A protein surface crowded with charge is awkward to bind, because each charged group that loses its water needs a partner in return. The site on the diverged CheY-domain-containing protein from Clostridium posed this problem to an antibody Fv: its lysines and arginines lay among acidic residues and a few isoleucines, spread over helix, strand and loop.

Target sequence: MSALVIGGDKLGKIKDELERRGFNKIEHISGRKSRDRKIRISNKAERADMVLVLTDFINHGVVTNLKNNVSNPNVIFSKKAWAFIEKALDGFTNTQIDSYF

Starting Fv: VH: EVQLVESGGGLVQPGGSLRLSCAASGFTISPLFMNWVRQAPGKGLEWVGEILDKSKRYTTHYAESVKGRFTISRDDSKNSLYLQMNSLKTEDTAVYYCARLGNWVSGNHPELRNLAPWGQGTTVTVSS VL: DIVMTQTPLSLSVTPGQPASISCKSSQSLDLGNTTIELNWVLQKPGQSPQRLIYEVSNRDSGVPDRFSGSGSGTDFTLKISRVEAEDVGVYYCMQEDYGPTFGQGTKLEIK

In silico complex, binder last:
Amino acid sequence: MSALVIGGDKLGKIKDELERRGFNKIEHISGRKSRDRKIRISNKAERADMVLVLTDFINHGVVTNLKNNVSNPNVIFSKKAWAFIEKALDGFTNTQIDSYF
Amino acid sequence: EVQLVESGGGLVQPGGSLRLSCAASGFTISPLFMNWVRQAPGKGLEWVGEILDKSKRYTTHYAESVKGRFTISRDDSKNSLYLQMNSLKTEDTAVYYCARLGNWVSGNHPELRNLAPWGQGTTVTVSS
Amino acid sequence: DIVMTQTPLSLSVTPGQPASISCKSSQSLDLGNTTIELNWVLQKPGQSPQRLIYEVSNRDSGVPDRFSGSGSGTDFTLKISRVEAEDVGVYYCMQEDYGPTFGQGTKLEIK
């Protein structure tokens, strides 16, 4: 499974936790940079199995672009604090179980 | 044997319509993103559009030159990809290929790793 | 839209000699810690296209090790260490990071 994390400066614990949850391809994009990256960010977000958007550290225009232009049902918005991230990842796991059945 | 086979090409007048089909065998397309690519006579390759898999809600994207005139669809139960072409123009004259361009795959499918098949192509001629 | 520019557009090579093809994107394909979706495709005379290299530098199954890809940012290169007669055809770079687009192609011929 592939994961795309958008926002924050470094993955830190998020990388290890995603690996523990079975993600074998993990990509990371800082969301603070220029509008010419929005199309590429949207294209990456369409293609990942899961997209985790860290809203604390992302340009608001990137958030708006993701919401308006990305059809992937597995785009998850979370605050960076660990409790919120764990809840978001647990929510993704539960959604995948429900889709399977 | 992994194979993609296009069909449905032919001669059509400007403003006409054609429907192309692409049948896959030796592998399943259901967990894959699929693409149409065309090549005008004596010219290079031009991407036409893509259709994502079920996990991405079968979302489609198109090159600007065909947007609003062409529609990509798929039937995973028939292992097939389709291109509906409407309001055809002379500049749509090309060989049309179906292909897998990228490596994204839904779920755990090691048998589909590194498969990048292209069909043999089907010729569309738009001429009066 | 992203433009992919190949140089040269035509190559004539003596068998056994190296060849190098450049591909430049109008925008950087680097987003940092992401996979760069830059591919190389060969179309041999009278044949359908076939992918040779994916994600900049990875050879597809069955592609000889004389083919290698490299690059980052806006600049990408396909190298053939020793050209053989079977290598003739048109080589395309292709990116998927901004929606798929192809370079204009580089025709390789034997001298």

Binder residues are marked HC (heavy chain) or LC (light chain), unmarked residues belong to the target, and numbering is sequential along each chain. However plausible, the structures and binding effects were all computed, not measured. Each round applied its swaps to the best design so far, called the parent.

Round 1 combined LC N33S and LC Y98Q, and predicted affinity was about the same as the parent's. LC Ser33 kept the backbone hydrogen bond to His28, which needs no particular side chain. LC Gln98 still lay against Arg40 but lost the tyrosine's contact with Ile39. Neither swap was kept.

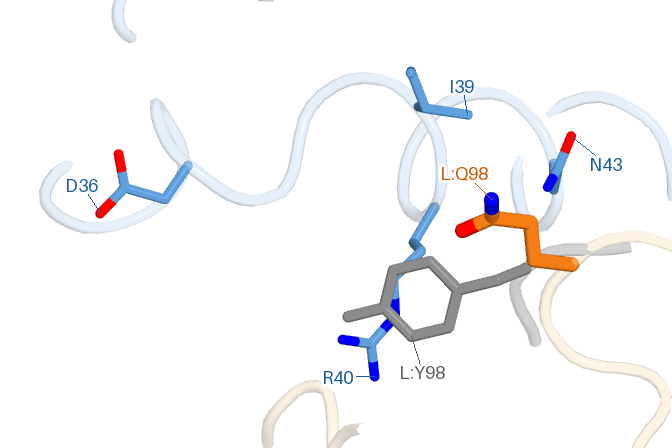
LC Y98Q near Ile39 and Arg40, with the old side chain in gray, the new one in orange and target residues in blue. The close-ups each come from a single predicted structure, whose polar contacts are dashed; the text counts only contacts that most of the models share.

For HC R57E with LC L31Y, in round 2, binding was expected to fall. HC Arg57 had rested on Pro73, which the glutamate only grazed. LC Leu31 had touched Ile29, Arg37, Arg40 and Lys44, whereas the tyrosine kept only Arg40 and Lys44. Either loss of packing could have been responsible, and the parent stood.

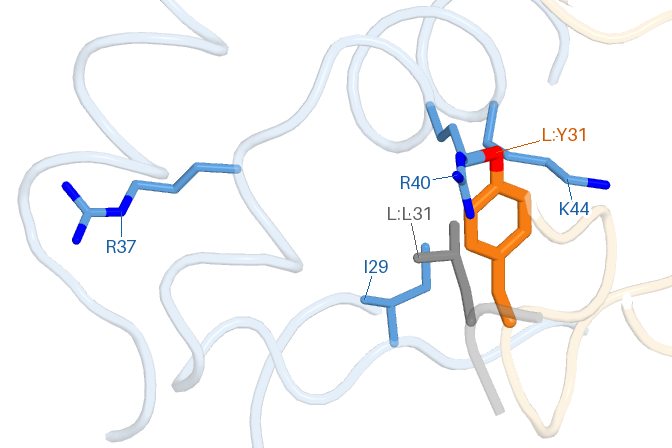
LC L31Y with Ile29, Arg37, Arg40 and Lys44.

In round 3, the computed outcome of HC F33D with LC N33D was a loss of binding. HC Phe33 had lain against Arg47, and the aspartate, despite its complementary charge, found no lasting contact. LC Asp33 preserved the backbone bond to His28 and added packing there. Removal of the ring therefore seemed the likelier cause, and both swaps were dropped.

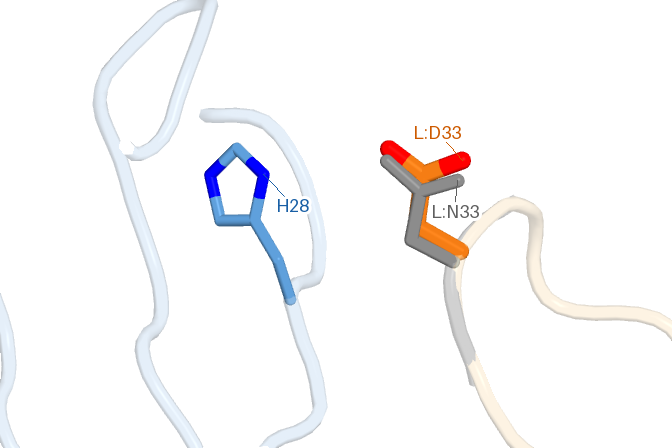
LC N33D beside His28.

When round 4 introduced LC L31Y and LC T34S, modelled binding weakened. The tyrosine touched only Arg37 and Arg40, and the serine, lacking threonine's methyl group, kept Glu27 but not Ile29. Both positions had thus let go of Ile29, plausibly at a hydrophobic cost. The starting design remained the parent.

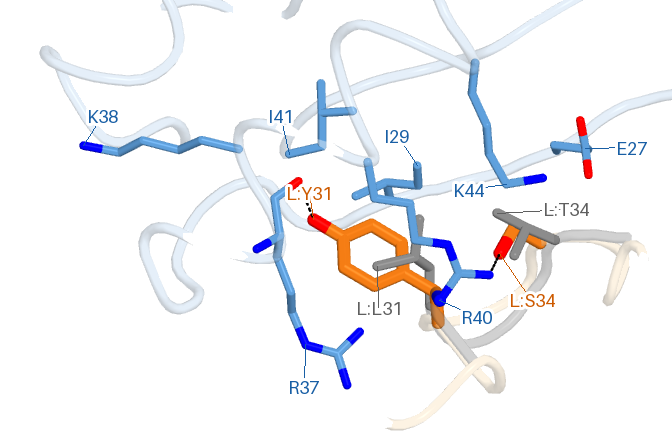
LC L31Y and LC T34S with Glu27, Ile29, Arg37, Arg40 and Lys44.

Round 5 made LC T35M, LC D60S and LC D97Q, and predicted affinity was higher than the parent's. LC Met35 kept the backbone bonds to Glu27 and Lys44, while LC position 60 stayed out of contact. LC Gln97 retained a backbone bond to Asn43 but gave up the salt bridge to Lys44. Elsewhere, HC Trp104 settled against Lys44, and HC Asn108 bonded to the Met1 backbone. The swapped residues' own contacts did not explain the gain. All three were carried forward.

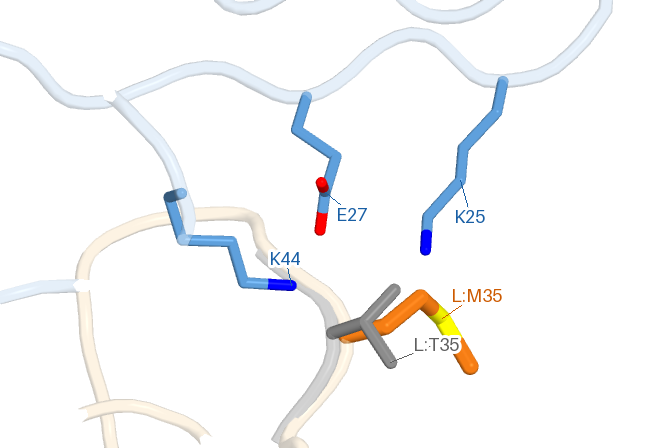
LC T35M with Lys25, Glu27 and Lys44.

For round 6, with HC S55Y, HC W104R and LC G32F, binding was expected to fall sharply. No reliable complex emerged, so the new contacts were unknown. HC Trp104 had lain against Lys44 and Arg47, where an arginine might be repelled. The other swaps put large rings at positions that had only skimmed the target. All were discarded.

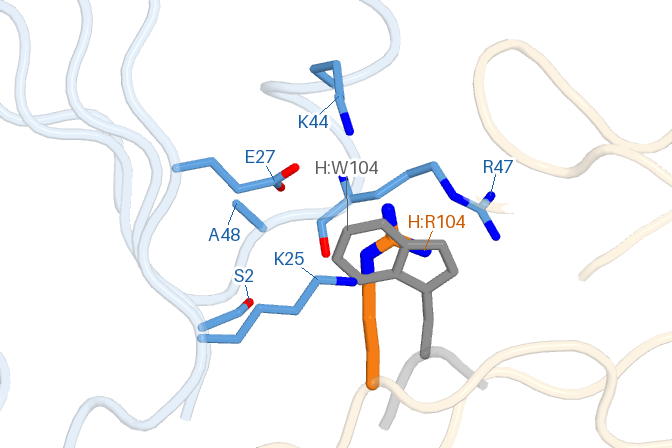
HC W104R with Lys25, Lys44 and Arg47.

In round 7, the predicted result of LC M35T with LC Q97D was a loss of engagement. The salt bridge from LC Asp97 to Lys44 returned, but HC Trp104 left Lys44, and HC hydrogen bonds to Met1 and Asp49 disappeared. Because LC Ser60 remained, this reversal suggested that at least one of the other two round 5 swaps mattered. The parent was retained.

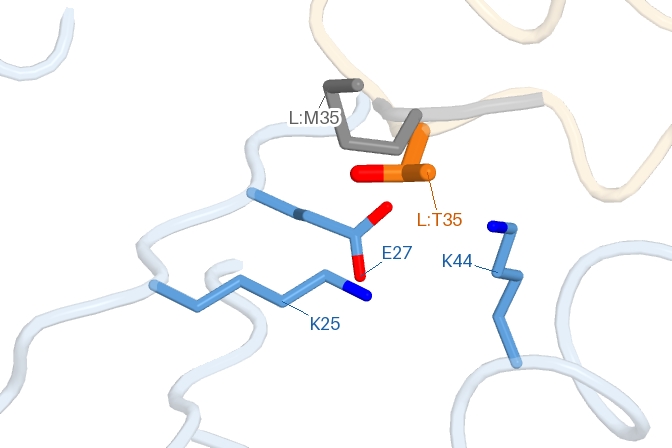
LC M35T with Lys25, Glu27 and Lys44.

When LC G32E and LC Q97E entered the parent in round 8, computed binding improved. LC Gly32 had hardly reached the target, whereas the glutamate lay against Ile29, hydrogen-bonded to the side chain and backbone of Ser30, and paired with Arg37. LC Glu97 exchanged the Asn43 backbone bond for a salt bridge to Lys44. Both long acidic side chains appeared to suit this basic patch, and the pair was adopted.

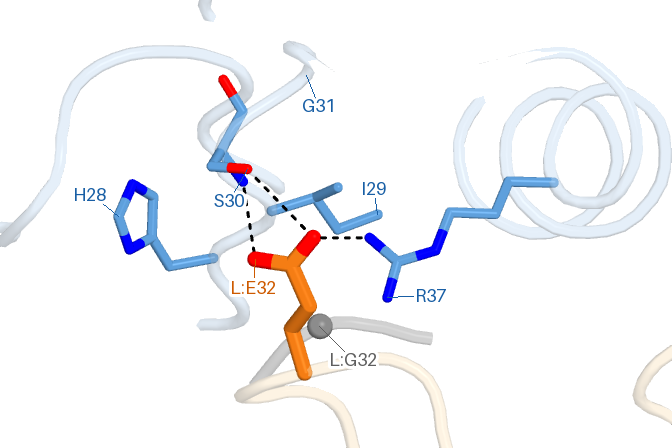
LC G32E with Ile29, Ser30 and Arg37.

Round 9 paired LC L31Y with LC E37Y, and the variant's predicted affinity exceeded the parent's. LC Tyr31 kept the leucine's contacts with Ile29 and Arg40, and traded Arg37 for Ile41 and Lys44. LC Glu37 had bridged to Lys25 and Lys44 but sat near the like-charged Glu27. Its replacement hydrogen-bonded to Lys25 and Glu27 and lay along Lys25, probably easing that repulsion. LC L31Y had earlier appeared in two losing variants, so its effect may have depended on its neighbours, or been outweighed by the accompanying swaps. This variant became the parent.

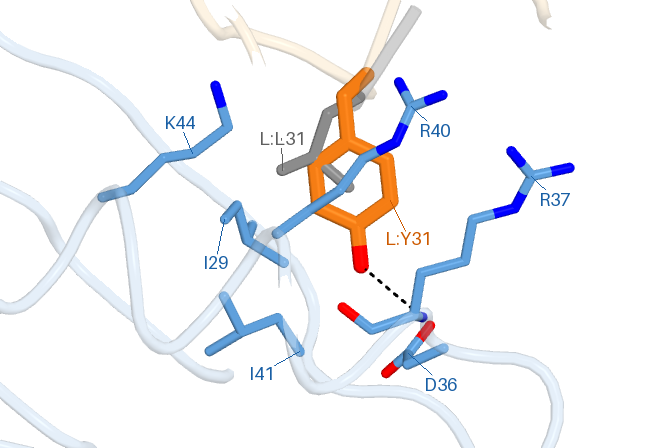
LC L31Y with Ile29, Arg40, Ile41 and Lys44.

For HC R57H, HC G107H and LC E97Q, in round 10, binding was expected to drop steeply. The variant could not be placed with confidence. In the parent, HC Arg57 touched Pro73, the HC Gly107 backbone bonded to Asp49, and LC Glu97 paired with Arg40 and Lys44. Crowding near Asp49 and the lost charge were both possible causes. None of the swaps was kept.

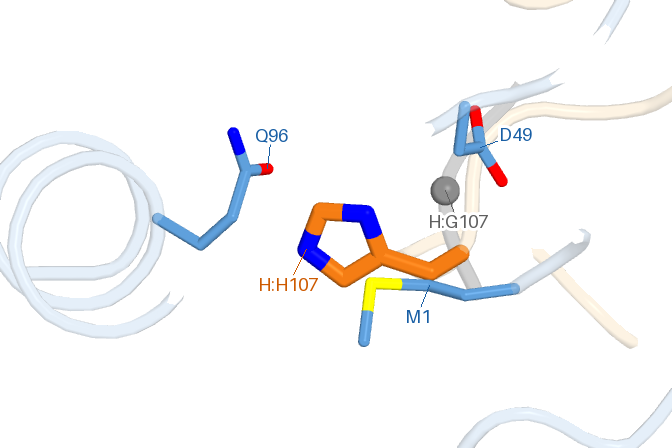
HC G107H near Met1 and Asp49, with the variant laid onto the parent's pose.

In round 11, the modelled outcome of HC K56Y, LC N33Q and LC T34L was a large loss of binding. Again there was no dependable structure to interpret. Tyrosine could not reproduce the salt bridge from HC Lys56 to Asp49, and leucine lacked the hydroxyl of LC Thr34, which had bonded to Lys44. Glutamine might also have disturbed the fit against His28. The parent stood.

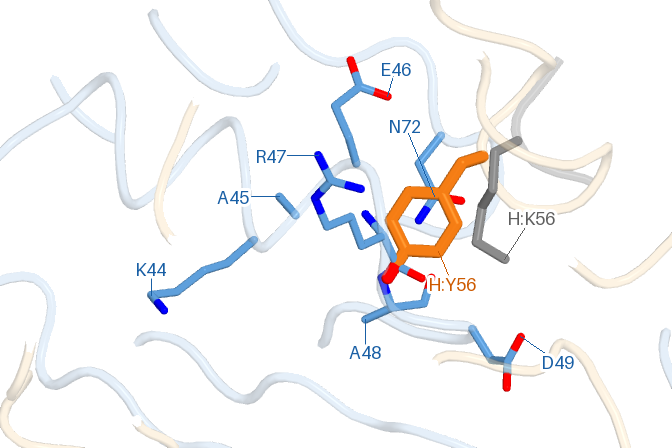
HC K56Y near Arg47, Asp49 and Asn72, with the variant superposed on the parent's pose.

When round 12 introduced LC E32D and LC Y37E, predicted binding was greatly weakened. LC Asp32, shorter by one methylene, kept Ile29 but lost the hydrogen bonds to Ser30. LC Glu37 paired with Lys25 but forfeited the bond to Glu27. The damage could not be assigned to either swap alone, and both were rejected.

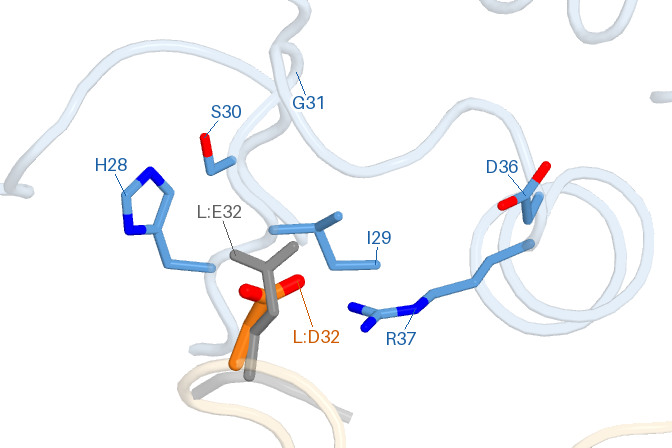
LC E32D with Ile29, Ser30 and Arg37.

Round 13 tried HC R113S with LC T34D, and computed affinity was lower than the parent's. HC Arg113 had only brushed Asn24, and the serine made no stable contact. LC Asp34 lost threonine's hydrogen bond to Lys44 and set a negative charge beside Glu27, which seemed the likelier liability. The parent was unchanged.

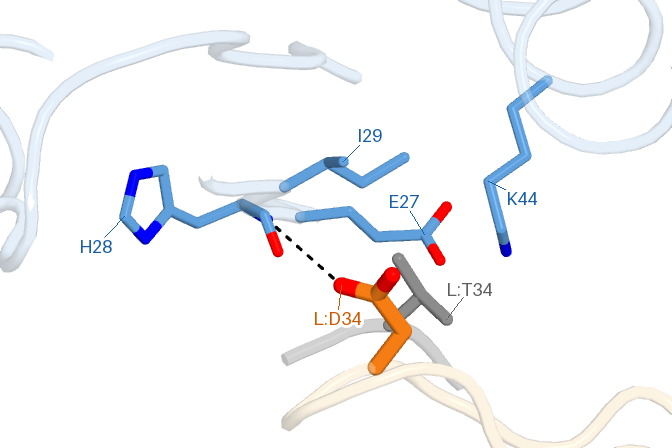
LC T34D with Glu27 and Lys44.

For HC F33G with LC E32D, in round 14, binding was expected to fall markedly. Glycine removed the ring from Arg47. LC Asp32 held Ile29 and the Ser30 backbone and gained salt bridges to Lys33 and Arg37, but missed the Ser30 side chain. Neither those bridges nor new HC contacts with the target's Tyr100 and Phe101 appeared to compensate, and the variant was set aside.

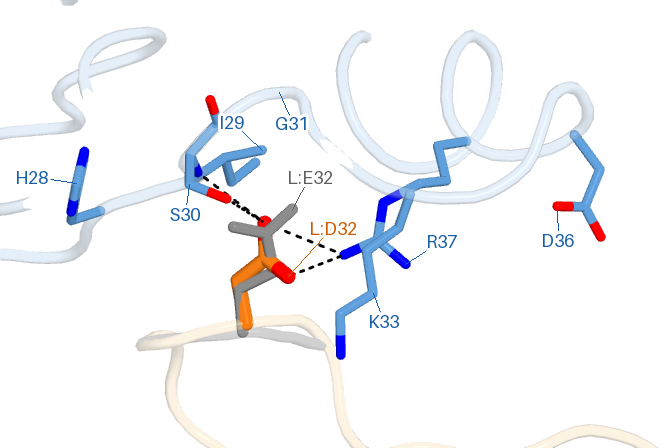
LC E32D with Ile29, Ser30, Lys33 and Arg37.

In round 15, the predicted outcome of LC Y31D with LC M35T was a severe loss of engagement. LC Asp31 formed salt bridges to Arg37 and Arg40 but abandoned Ile29, Ile41 and Lys44, while LC Thr35 kept the backbone bond to Glu27. Charge pairing was probably a poor substitute for the ring's packing, although LC M35T had also featured in the round 7 loss. Neither swap was kept.

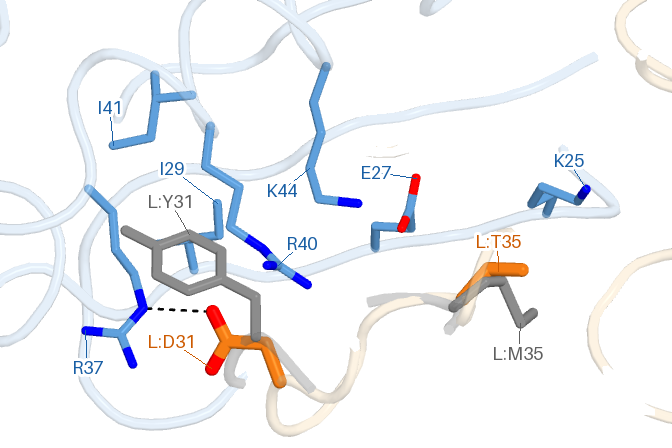
LC Y31D and LC M35T with Glu27, Ile29, Arg37, Arg40, Ile41 and Lys44.

The best design was the round 9 variant, which had a confidently modelled interface and was predicted to bind far better than the start. It carried LC L31Y, LC G32E, LC T35M, LC E37Y, LC D60S and LC D97E, with the HC unaltered.

Final Fv: VH: EVQLVESGGGLVQPGGSLRLSCAASGFTISPLFMNWVRQAPGKGLEWVGEILDKSKRYTTHYAESVKGRFTISRDDSKNSLYLQMNSLKTEDTAVYYCARLGNWVSGNHPELRNLAPWGQGTTVTVSS VL: DIVMTQTPLSLSVTPGQPASISCKSSQSLDYENTMIYLNWVLQKPGQSPQRLIYEVSNRSSGVPDRFSGSGSGTDFTLKISRVEAEDVGVYYCMQEEYGPTFGQGTKLEIK

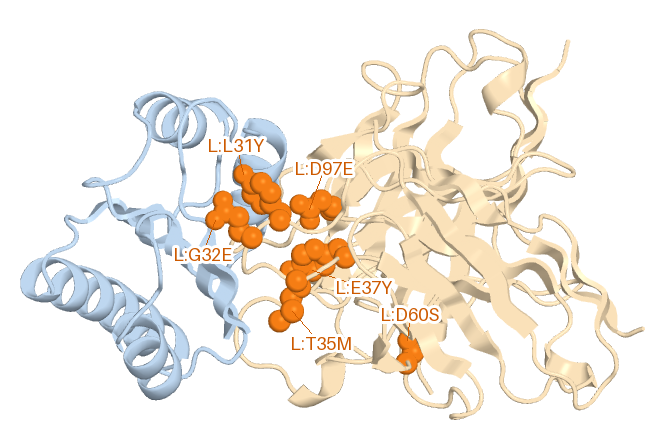
The final complex, with the target in pale blue, the binder in pale orange and side chains that differ from the start as orange spheres.

Since every swap was made alongside others, the preferences at single positions remained inferences. The predictions favored a first LC binding loop that combined packing with hydrogen bonds: LC Tyr31 against Ile29 and Ile41, LC Glu32 long enough to reach Ser30, and uncharged hydroxyl groups at LC Thr34 and LC Tyr37 beside Glu27. LC Asn33 and LC Met35 held the target's strand through their backbones, while LC Glu97 offered a charge to Arg40 and Lys44. On the HC, the favored designs kept the rings of HC Phe33 and HC Trp104 and the charge of HC Glu50 at Arg47, with HC Lys56 and the small HC Gly107 at Asp49. The predictions disfavored variants that removed these rings, shortened LC Glu32 or placed an acid beside Glu27, even when new salt bridges formed.